Student: The target is an LRRCT domain-containing protein from Oedothorax gibbosus.

Target sequence: MFPRRTKLRIIGLSYNKISTLPSDIFSDMPFLEQVFLAGNMMAVLPEETFQPVMSQLKILTVRGNPIKCDCSIAWVLQERVVKGNCYAPKAIRDKPFSQLTRRDIRC

Starting binder: QATIRFKPNGQLIFETEDIIVAIPFPRLFGGGQPPTPESYRSFIDKLLSLRDNPEAIRRYIRQLRGDDDEDEDDEDLDDIVEFFLELLRRLRQ

Folding the sequences together gives this model.
């Protein structure tokens, strides 16, 4: 339980070495607006981890992570606040999420 | 109550009641030697002086990183600038 975490509006953890996040890390953060995770080592962005805060987030940046863009990332196509780019597969490496289609990720 | 501190491992820590930030500072300055407490203060003071001019902040951070390669800077630099703009907005409140 992180009582003082319930007041959080901004989390800035860019340029660390984060590869995974606890699936419940954002559960009970009703005021969270901005999450900066650029330049980490995450290969996946699980919808379940971020879903609790997606309705109120103003920005979630995950640029510069080695993200595998397959069907598991389809949820971000409907979320304009998620700023990121693909690392895998090679055919779409460096493609920003804003230019990504379901065809690109075979979904 | 806002706290800004520099850890021996080069990490910038900024914490308030509603903000948590922990960033490896060498990435902000192009990966050279760890900055001194004075260079931290100068960086923050400069950002505060530019807080109403996002393009000037962008140029300043680009100069600090020593990176003239436009292709590498577009996405990462925008993230860094957006991050500091939000931080500066909170410092004003």
């Amino acid at each position: 339980m992180f009582p003082r975490r319930t007041k959080l509006r901004i989390i800035g953890l860019s340029y660390n070495k984060i590869s995974t996040l606890p699936s419940d890390i954002f559960s009970d953060m009703p005021f969270l607006e901005q999450v900066f995770l650029a330049g980490n080592m995450m290969a996946v962005l699980p919808e379940e981890t971020f879903q609790p805060v997606m309705s109120q987030l103003k920005i979630l940046t995950v640029r510069g992570n080695p993200i595998k863009c397959d069907c598991s990332i389809a949820w971000v196509l409907q979320e304009r606040v998620v700023k990121g780019n693909c690392y895998a597969p090679k055919a779409i490496r460096d493609k920003p999420f804003s230019q990504l289609t379901r065809r690109d990720i075979r979904c | 109550q806002a706290t800004i501190r520099f850890k021996p491992n080069g990490q910038l820590i900024f914490e308030t009641e509603d903000i948590i930030v922990a960033i490896p500072f060498p990435r902000l300055f192009g990966g050279g030697q760890p900055p001194t407490p004075e260079s931290y203060r100068s960086f923050i003071d400069k950002l505060l002086s530019l807080r109403d001019n996002p393009e000037a902040i962008r140029r300043y951070i680009r100069q600090l990183r020593g990176d003239d390669d436009e292709d590498e800077d577009d996405e990462d630099l925008d993230d860094i600038v957006e991050f500091f703009l939000e931080l500066l907005r909170r410092l004003r409140q």

Tutor: All the structures and binding effects here are predicted by computation, and none is measured.

Student: The first mutant carries binder substitutions T16→S and I19→V. T16 has no steady target contact, while I19, in strand 3, rests against target I10. What happens?

Tutor: Predicted affinity rises, and both substitutions are kept. V19 still meets target I10 and S16 has no steady partner, so the contacts explain little, and neither change can take the credit alone.

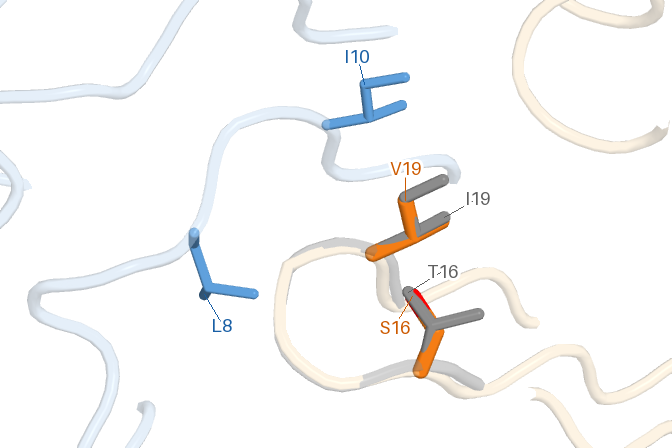
Binder I19→V and T16→S, with old side chains in gray, new ones in orange, and target L8 and I10 in blue. Here and below, any dashes link polar atoms that lie close in one sampled model; a bond that most other predictions lack is treated as absent in the text.

Student: What about I20→T, A22→Y and D79→A? Binder I20 and A22 make backbone hydrogen bonds to the target's I10–G12 strand. I20 also touches target F2, R5 and L8, and D79 touches target I59.

Tutor: This mutant underperforms the best design so far in silico. It cannot be placed reliably on the target, so the cause stays open.

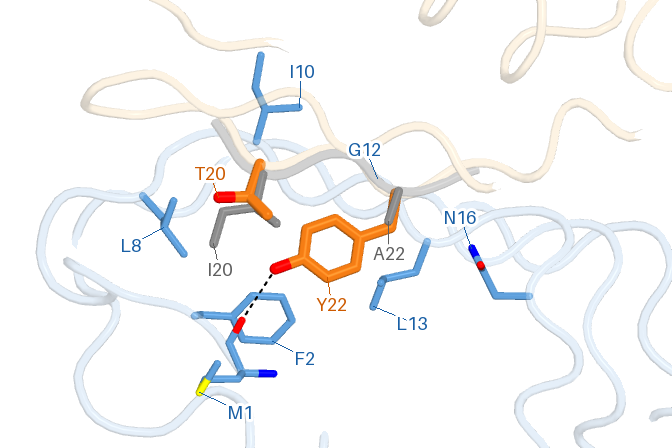
Binder I20→T and A22→Y with target F2, L8, I10, G12 and N16.

Student: And D18→W, V19→W and E86→R? Binder D18, in a loop, forms a salt bridge with target R9, while V19 and E86 lie against target I10.

Tutor: Predicted affinity falls steeply, and no trustworthy complex emerges. Two bulky tryptophans may crowd the paired strands, but the three effects cannot be separated.

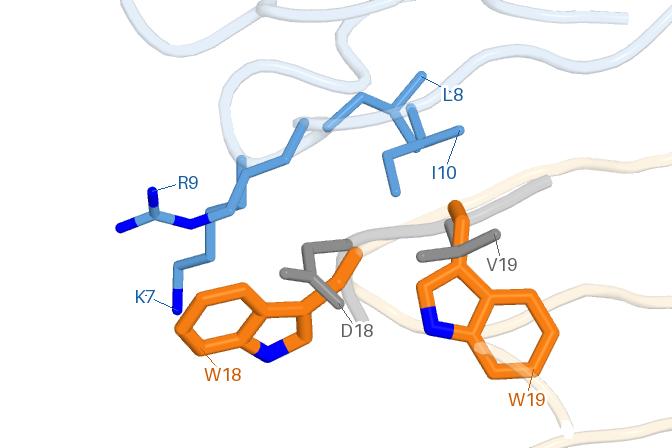
Binder D18→W and V19→W with target K7, L8, R9 and I10.

Student: What does A22→D do alone? The alanine's backbone hydrogen-bonds to target G12 and N16.

Tutor: It is expected to help, and is carried forward. D22 keeps both bonds, and the backbones of binder S16 and E17 now bond to target R4. The aspartate gains no contact itself, so its role is unclear.

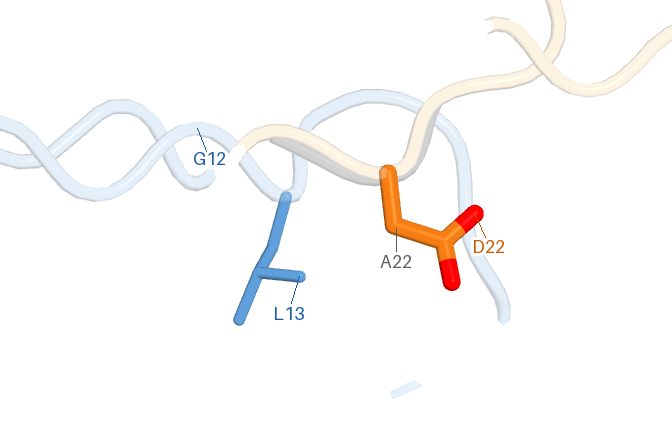
Binder A22→D beside target G12 and L13.

Student: How about D79→E and E86→Y in helix 4? D79 pairs with the charge of target R63, and E86 touches target I10 and hydrogen-bonds to target Q34.

Tutor: The modelled interface deteriorates badly. E79 turns to target S14 and F36, and Y86 only grazes target R9 and I10. Losing both original polar links may loosen the helix.

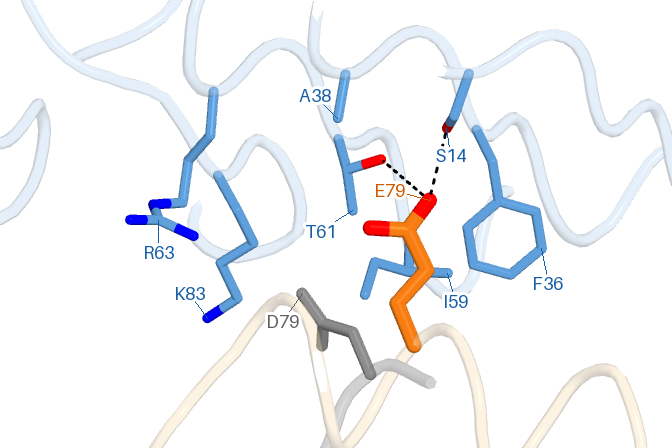
Binder D79→E among target S14, F36, T61 and R63.

Student: Next come D18→Q and D22→I. Both aspartates pair with the target's backbone, and D18 has its salt bridge to target R9.

Tutor: The mutant is predicted to bind much more weakly. Backbone pairing survives and I22 reaches target L13, but Q18 replaces the salt bridge with a hydrogen bond. Either substitution could be responsible.

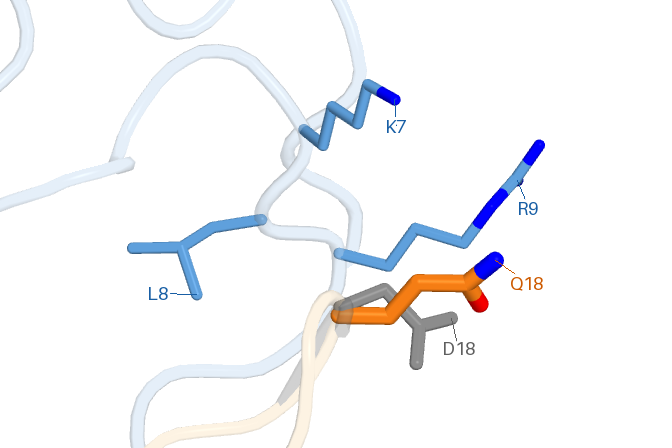
Binder D18→Q beside target K7, L8 and R9.

Student: What if D18→E is the only change, at that same position facing target R9?

Tutor: Predicted affinity drops sharply. E18 retains the salt bridge and backbone bonds, though binder S16 and E17 lose their bonds to target R4. Charge is apparently not enough, and the loop may need aspartate's shorter reach.

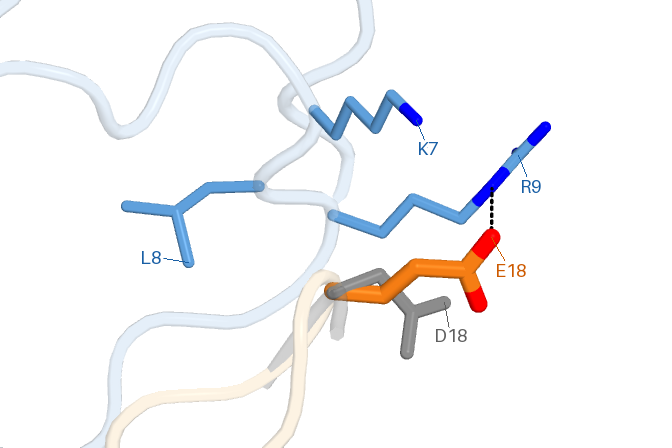
Binder D18→E beside target K7, L8 and R9.

Student: And E17→P with D22→F? E17 has a salt bridge to target K7 and a backbone bond to target R4, while D22 bonds to target G12 and N16.

Tutor: Together they are expected to hurt. F22 keeps the backbone bonds and adds contact with target L13, but P17 hardly reaches the target. Proline's lack of both a charge and a backbone NH may contribute.

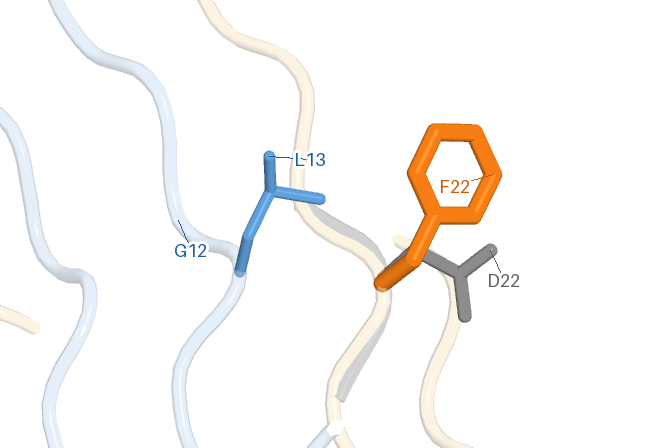
Binder D22→F beside target G12 and L13.

Student: In the best design so far, F83 in helix 4 has no stable target contact. What does F83→M do?

Tutor: The modelled interface improves, so M83 stays. It settles against target F36, perhaps because a flexible nonpolar chain fits where a rigid ring cannot.

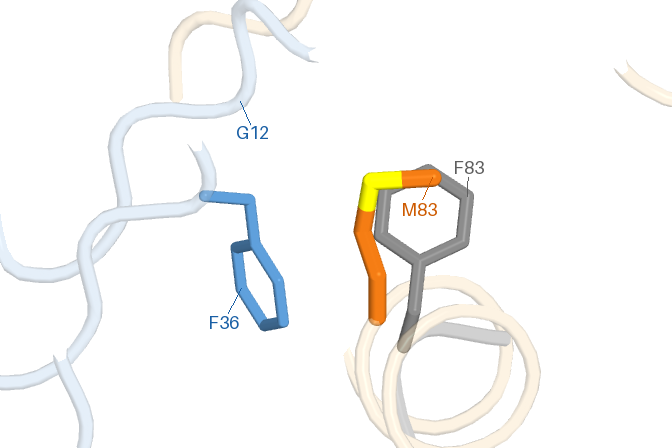
Binder F83→M with target G12 and F36.

Student: Binder S16, in strand 2, now bonds through its backbone to target R5. How does S16→L fare?

Tutor: It underperforms by a wide margin in silico. The backbone bond shifts to target R4, which hardly explains the loss. A large greasy side chain may be a poorer fit here than serine or threonine.

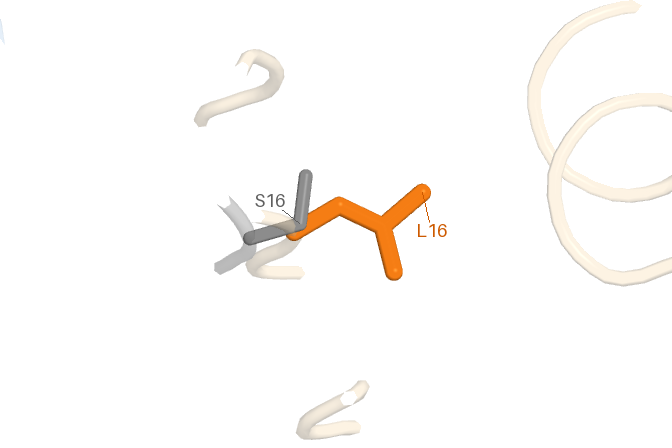
Binder S16→L, with no target residue near enough to draw.

Student: What about D76→K and R90→W in helix 4? D76 forms a salt bridge with target R63, and R90 just brushes target R9 and I10.

Tutor: Much weaker binding is predicted. K76 lies against target Y15 and G64, while W90 only skims target R9. Reversing a charge near target R63 is a plausible cause, though it is not isolated.

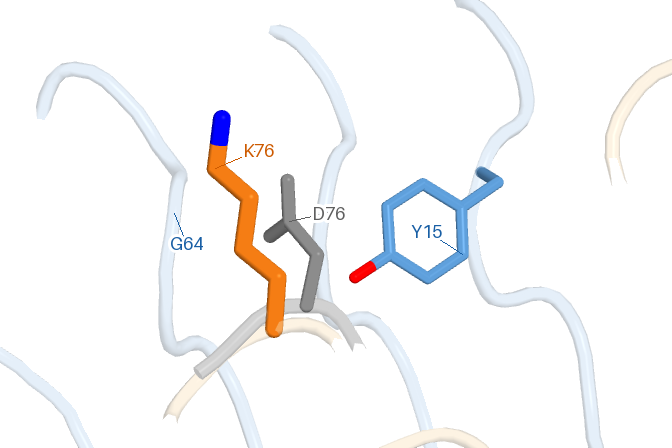
Binder D76→K with target Y15 and G64, the old binder overlaid on the new pose.

Student: Then I20→Q and I23→G in strand 3? I20 nestles against target F2, R5 and L8, and I23 against target L13 and S14.

Tutor: Predicted affinity falls a long way. Q20 keeps its backbone bonds and most of its neighbours, but G23 loses the isoleucine's packing. The pair probably strips away useful nonpolar surface, and glycine may also loosen the strand.

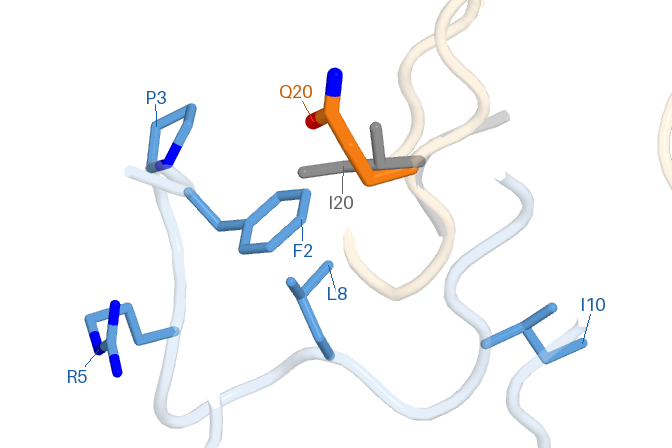
Binder I20→Q among target F2, P3, R5, L8 and I10.

Student: How do P24→N and E75→P fare? P24 touches target Y15, and E75 lies against target R63, forming a salt bridge.

Tutor: This mutant is predicted to bind more tightly and becomes the best design so far. Both residues keep their neighbours. N24 adds a backbone bond to target S14, and P75 trades the salt bridge for a backbone bond to target R63. Removing proline at 24 frees an NH and may extend the strand pairing, though either change could matter.

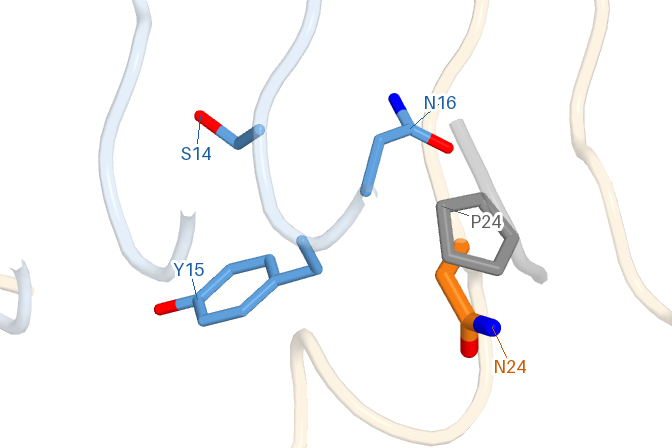
Binder P24→N beside target S14, Y15 and N16.

Student: What about M83→E, where the methionine leans on target F36?

Tutor: The modelled interface deteriorates severely. E83 still touches target F36 and hydrogen-bonds to target S14, but binder N24 loses its bond to that serine and binder I23 loses its packing. Burying a charge beside an aromatic ring is probably costly.

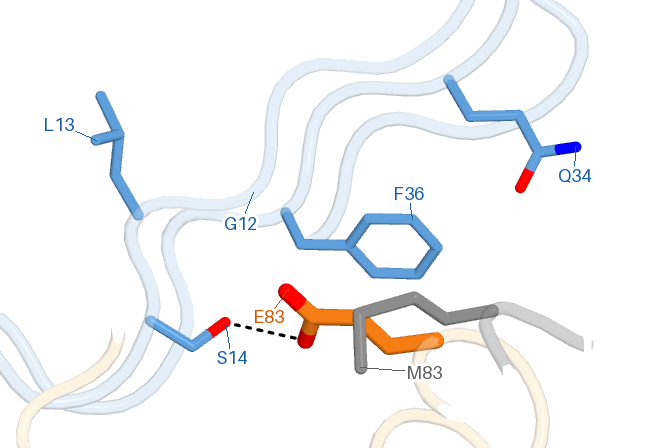
Binder M83→E with target L13, S14, Q34 and F36.

Student: And D18→L, replacing the salt-bridge partner of target R9?

Tutor: It is expected to hurt greatly. L18 keeps the backbone bonds and touches target K7, but has no salt bridge. Since glutamate also fares badly, aspartate's shape probably matters as well as its charge.

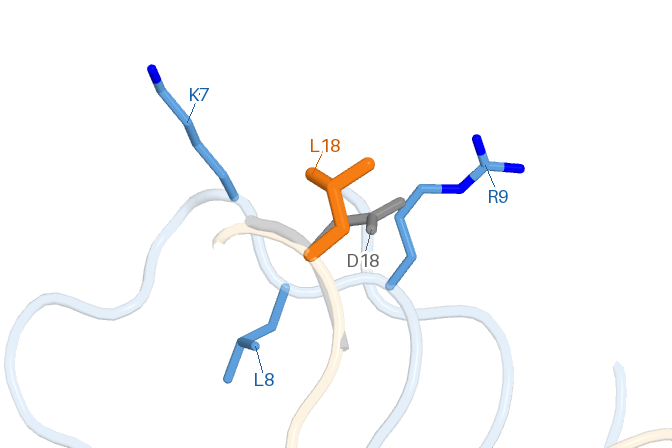
Binder D18→L beside target K7, L8 and R9.

Student: Next are D76→E, E82→Q and R89→E in helix 4. D76 pairs with target R63, E82 touches target I59, and R89 has no lasting target contact.

Tutor: The mutant outperforms the best design so far in silico, and all three are kept. E76 leaves the arginine to hydrogen-bond with target Y15, Q82 adds a hydrogen bond to target Q34, and E89 remains unengaged. The new bonds may account for the gain, but their shares are unknown.

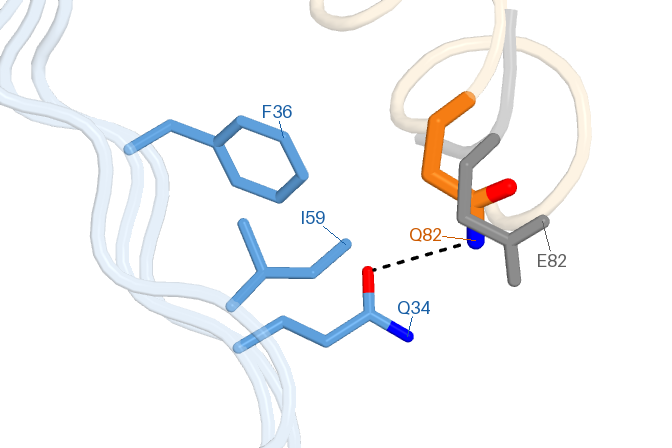
Binder E82→Q with target Q34, F36 and I59.

Student: What does D18→P do? Besides its salt bridge, D18 pairs with the backbone of target R9 and I10.

Tutor: Predicted affinity plunges, and the binder has no dependable placement. Proline removes the aspartate side chain and the backbone NH, which probably disrupts that pairing too.

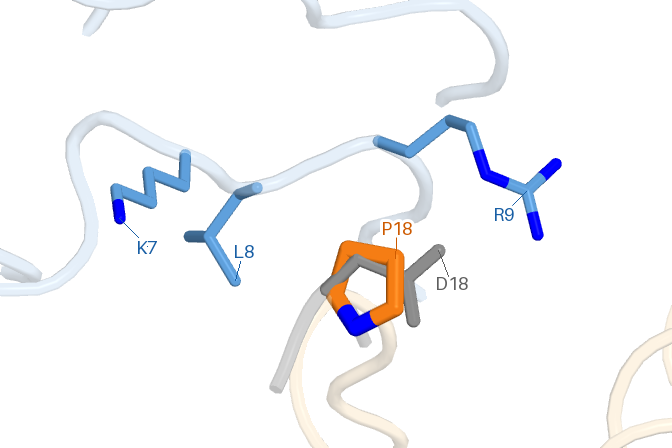
Binder D18→P beside target K7, L8 and R9.

Student: And V19→L, where the valine sits against target I10?

Tutor: It is predicted to bind more weakly. L19 still meets target I10, but binder I20, V21 and N24 lose contact with target P3, G12 and Y15, respectively. Compact, beta-branched valine may seat the strand better.

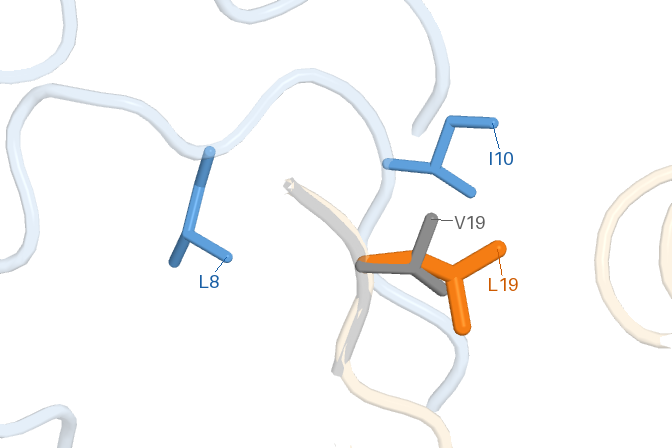
Binder V19→L beside target L8 and I10.

Student: How about R27→P and E76→D? R27, in helix 1, rests on target Y15, and E76 hydrogen-bonds to the same tyrosine.

Tutor: The pair underperforms in silico. P27 still touches the tyrosine, D76 returns to target R63, and binder Q82 loses its bond to target Q34. The lost hydrogen bonds or a proline in the helix could be responsible.

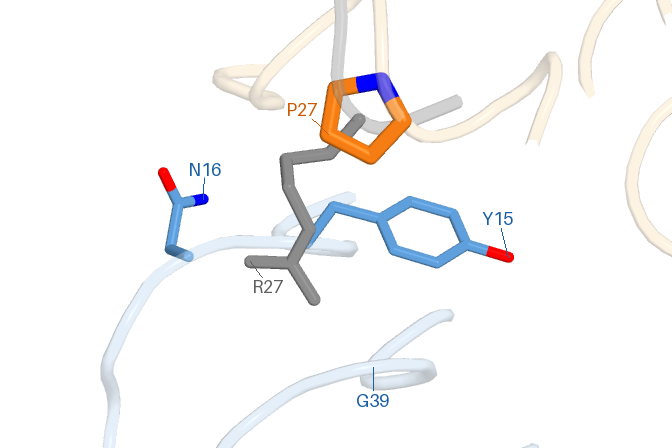
Binder R27→P with target Y15, N16 and G39.

Student: Which design is best overall?

Tutor: The one carrying T16→S, I19→V, A22→D, P24→N, E75→P, D76→E, E82→Q, F83→M and R89→E. It far outperforms the starting binder in silico, and its interface is predicted with confidence.

Final binder: QATIRFKPNGQLIFESEDVIVDINFPRLFGGGQPPTPESYRSFIDKLLSLRDNPEAIRRYIRQLRGDDDEDEDDPELDDIVQMFLELLERLRQ

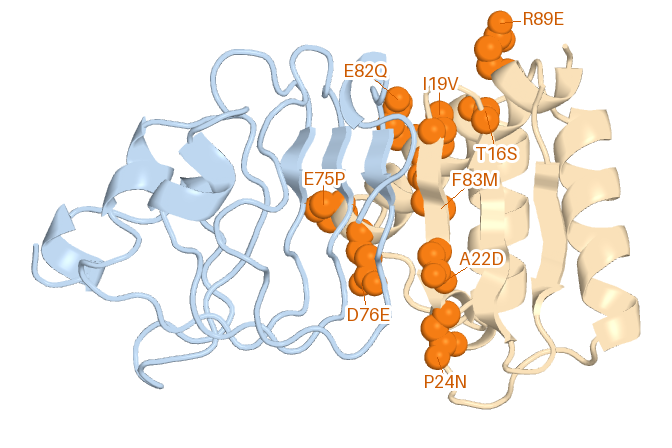
The whole final complex, with the target in pale blue, the binder in pale orange and side chains that differ from the start as orange spheres.

Student: So what does this target want from a binder?

Tutor: The predictions favor a binder whose residues 18, 20 and 22 pair, backbone to backbone, with target R9, I10 and G12. In the binder's loop, E17 and D18 meet the positive charges of target K7 and R9, and position 18 prefers aspartate even to glutamate. Along the strand, the predictions favor compact V19 against target I10, nonpolar I20 against target F2 and L8, and nonpolar I23 against target L13, although the isoleucines are only changed in combinations. They also favor a small residue at 16 and aspartate at 22.

In binder helix 4, they favor flexible, nonpolar M83 against target F36. Around it, polar binder residues find partners: E76 with target Y15, D79 with target T61 and R63, and Q82 and E86 with target Q34. Binder N24 and R27 also lie against target Y15. Support for these polar positions comes from combined substitutions, so it is less certain.

The clearest things to avoid, by these predictions, are replacing binder D18, putting leucine at 16 or 19, and placing a negative charge at 83.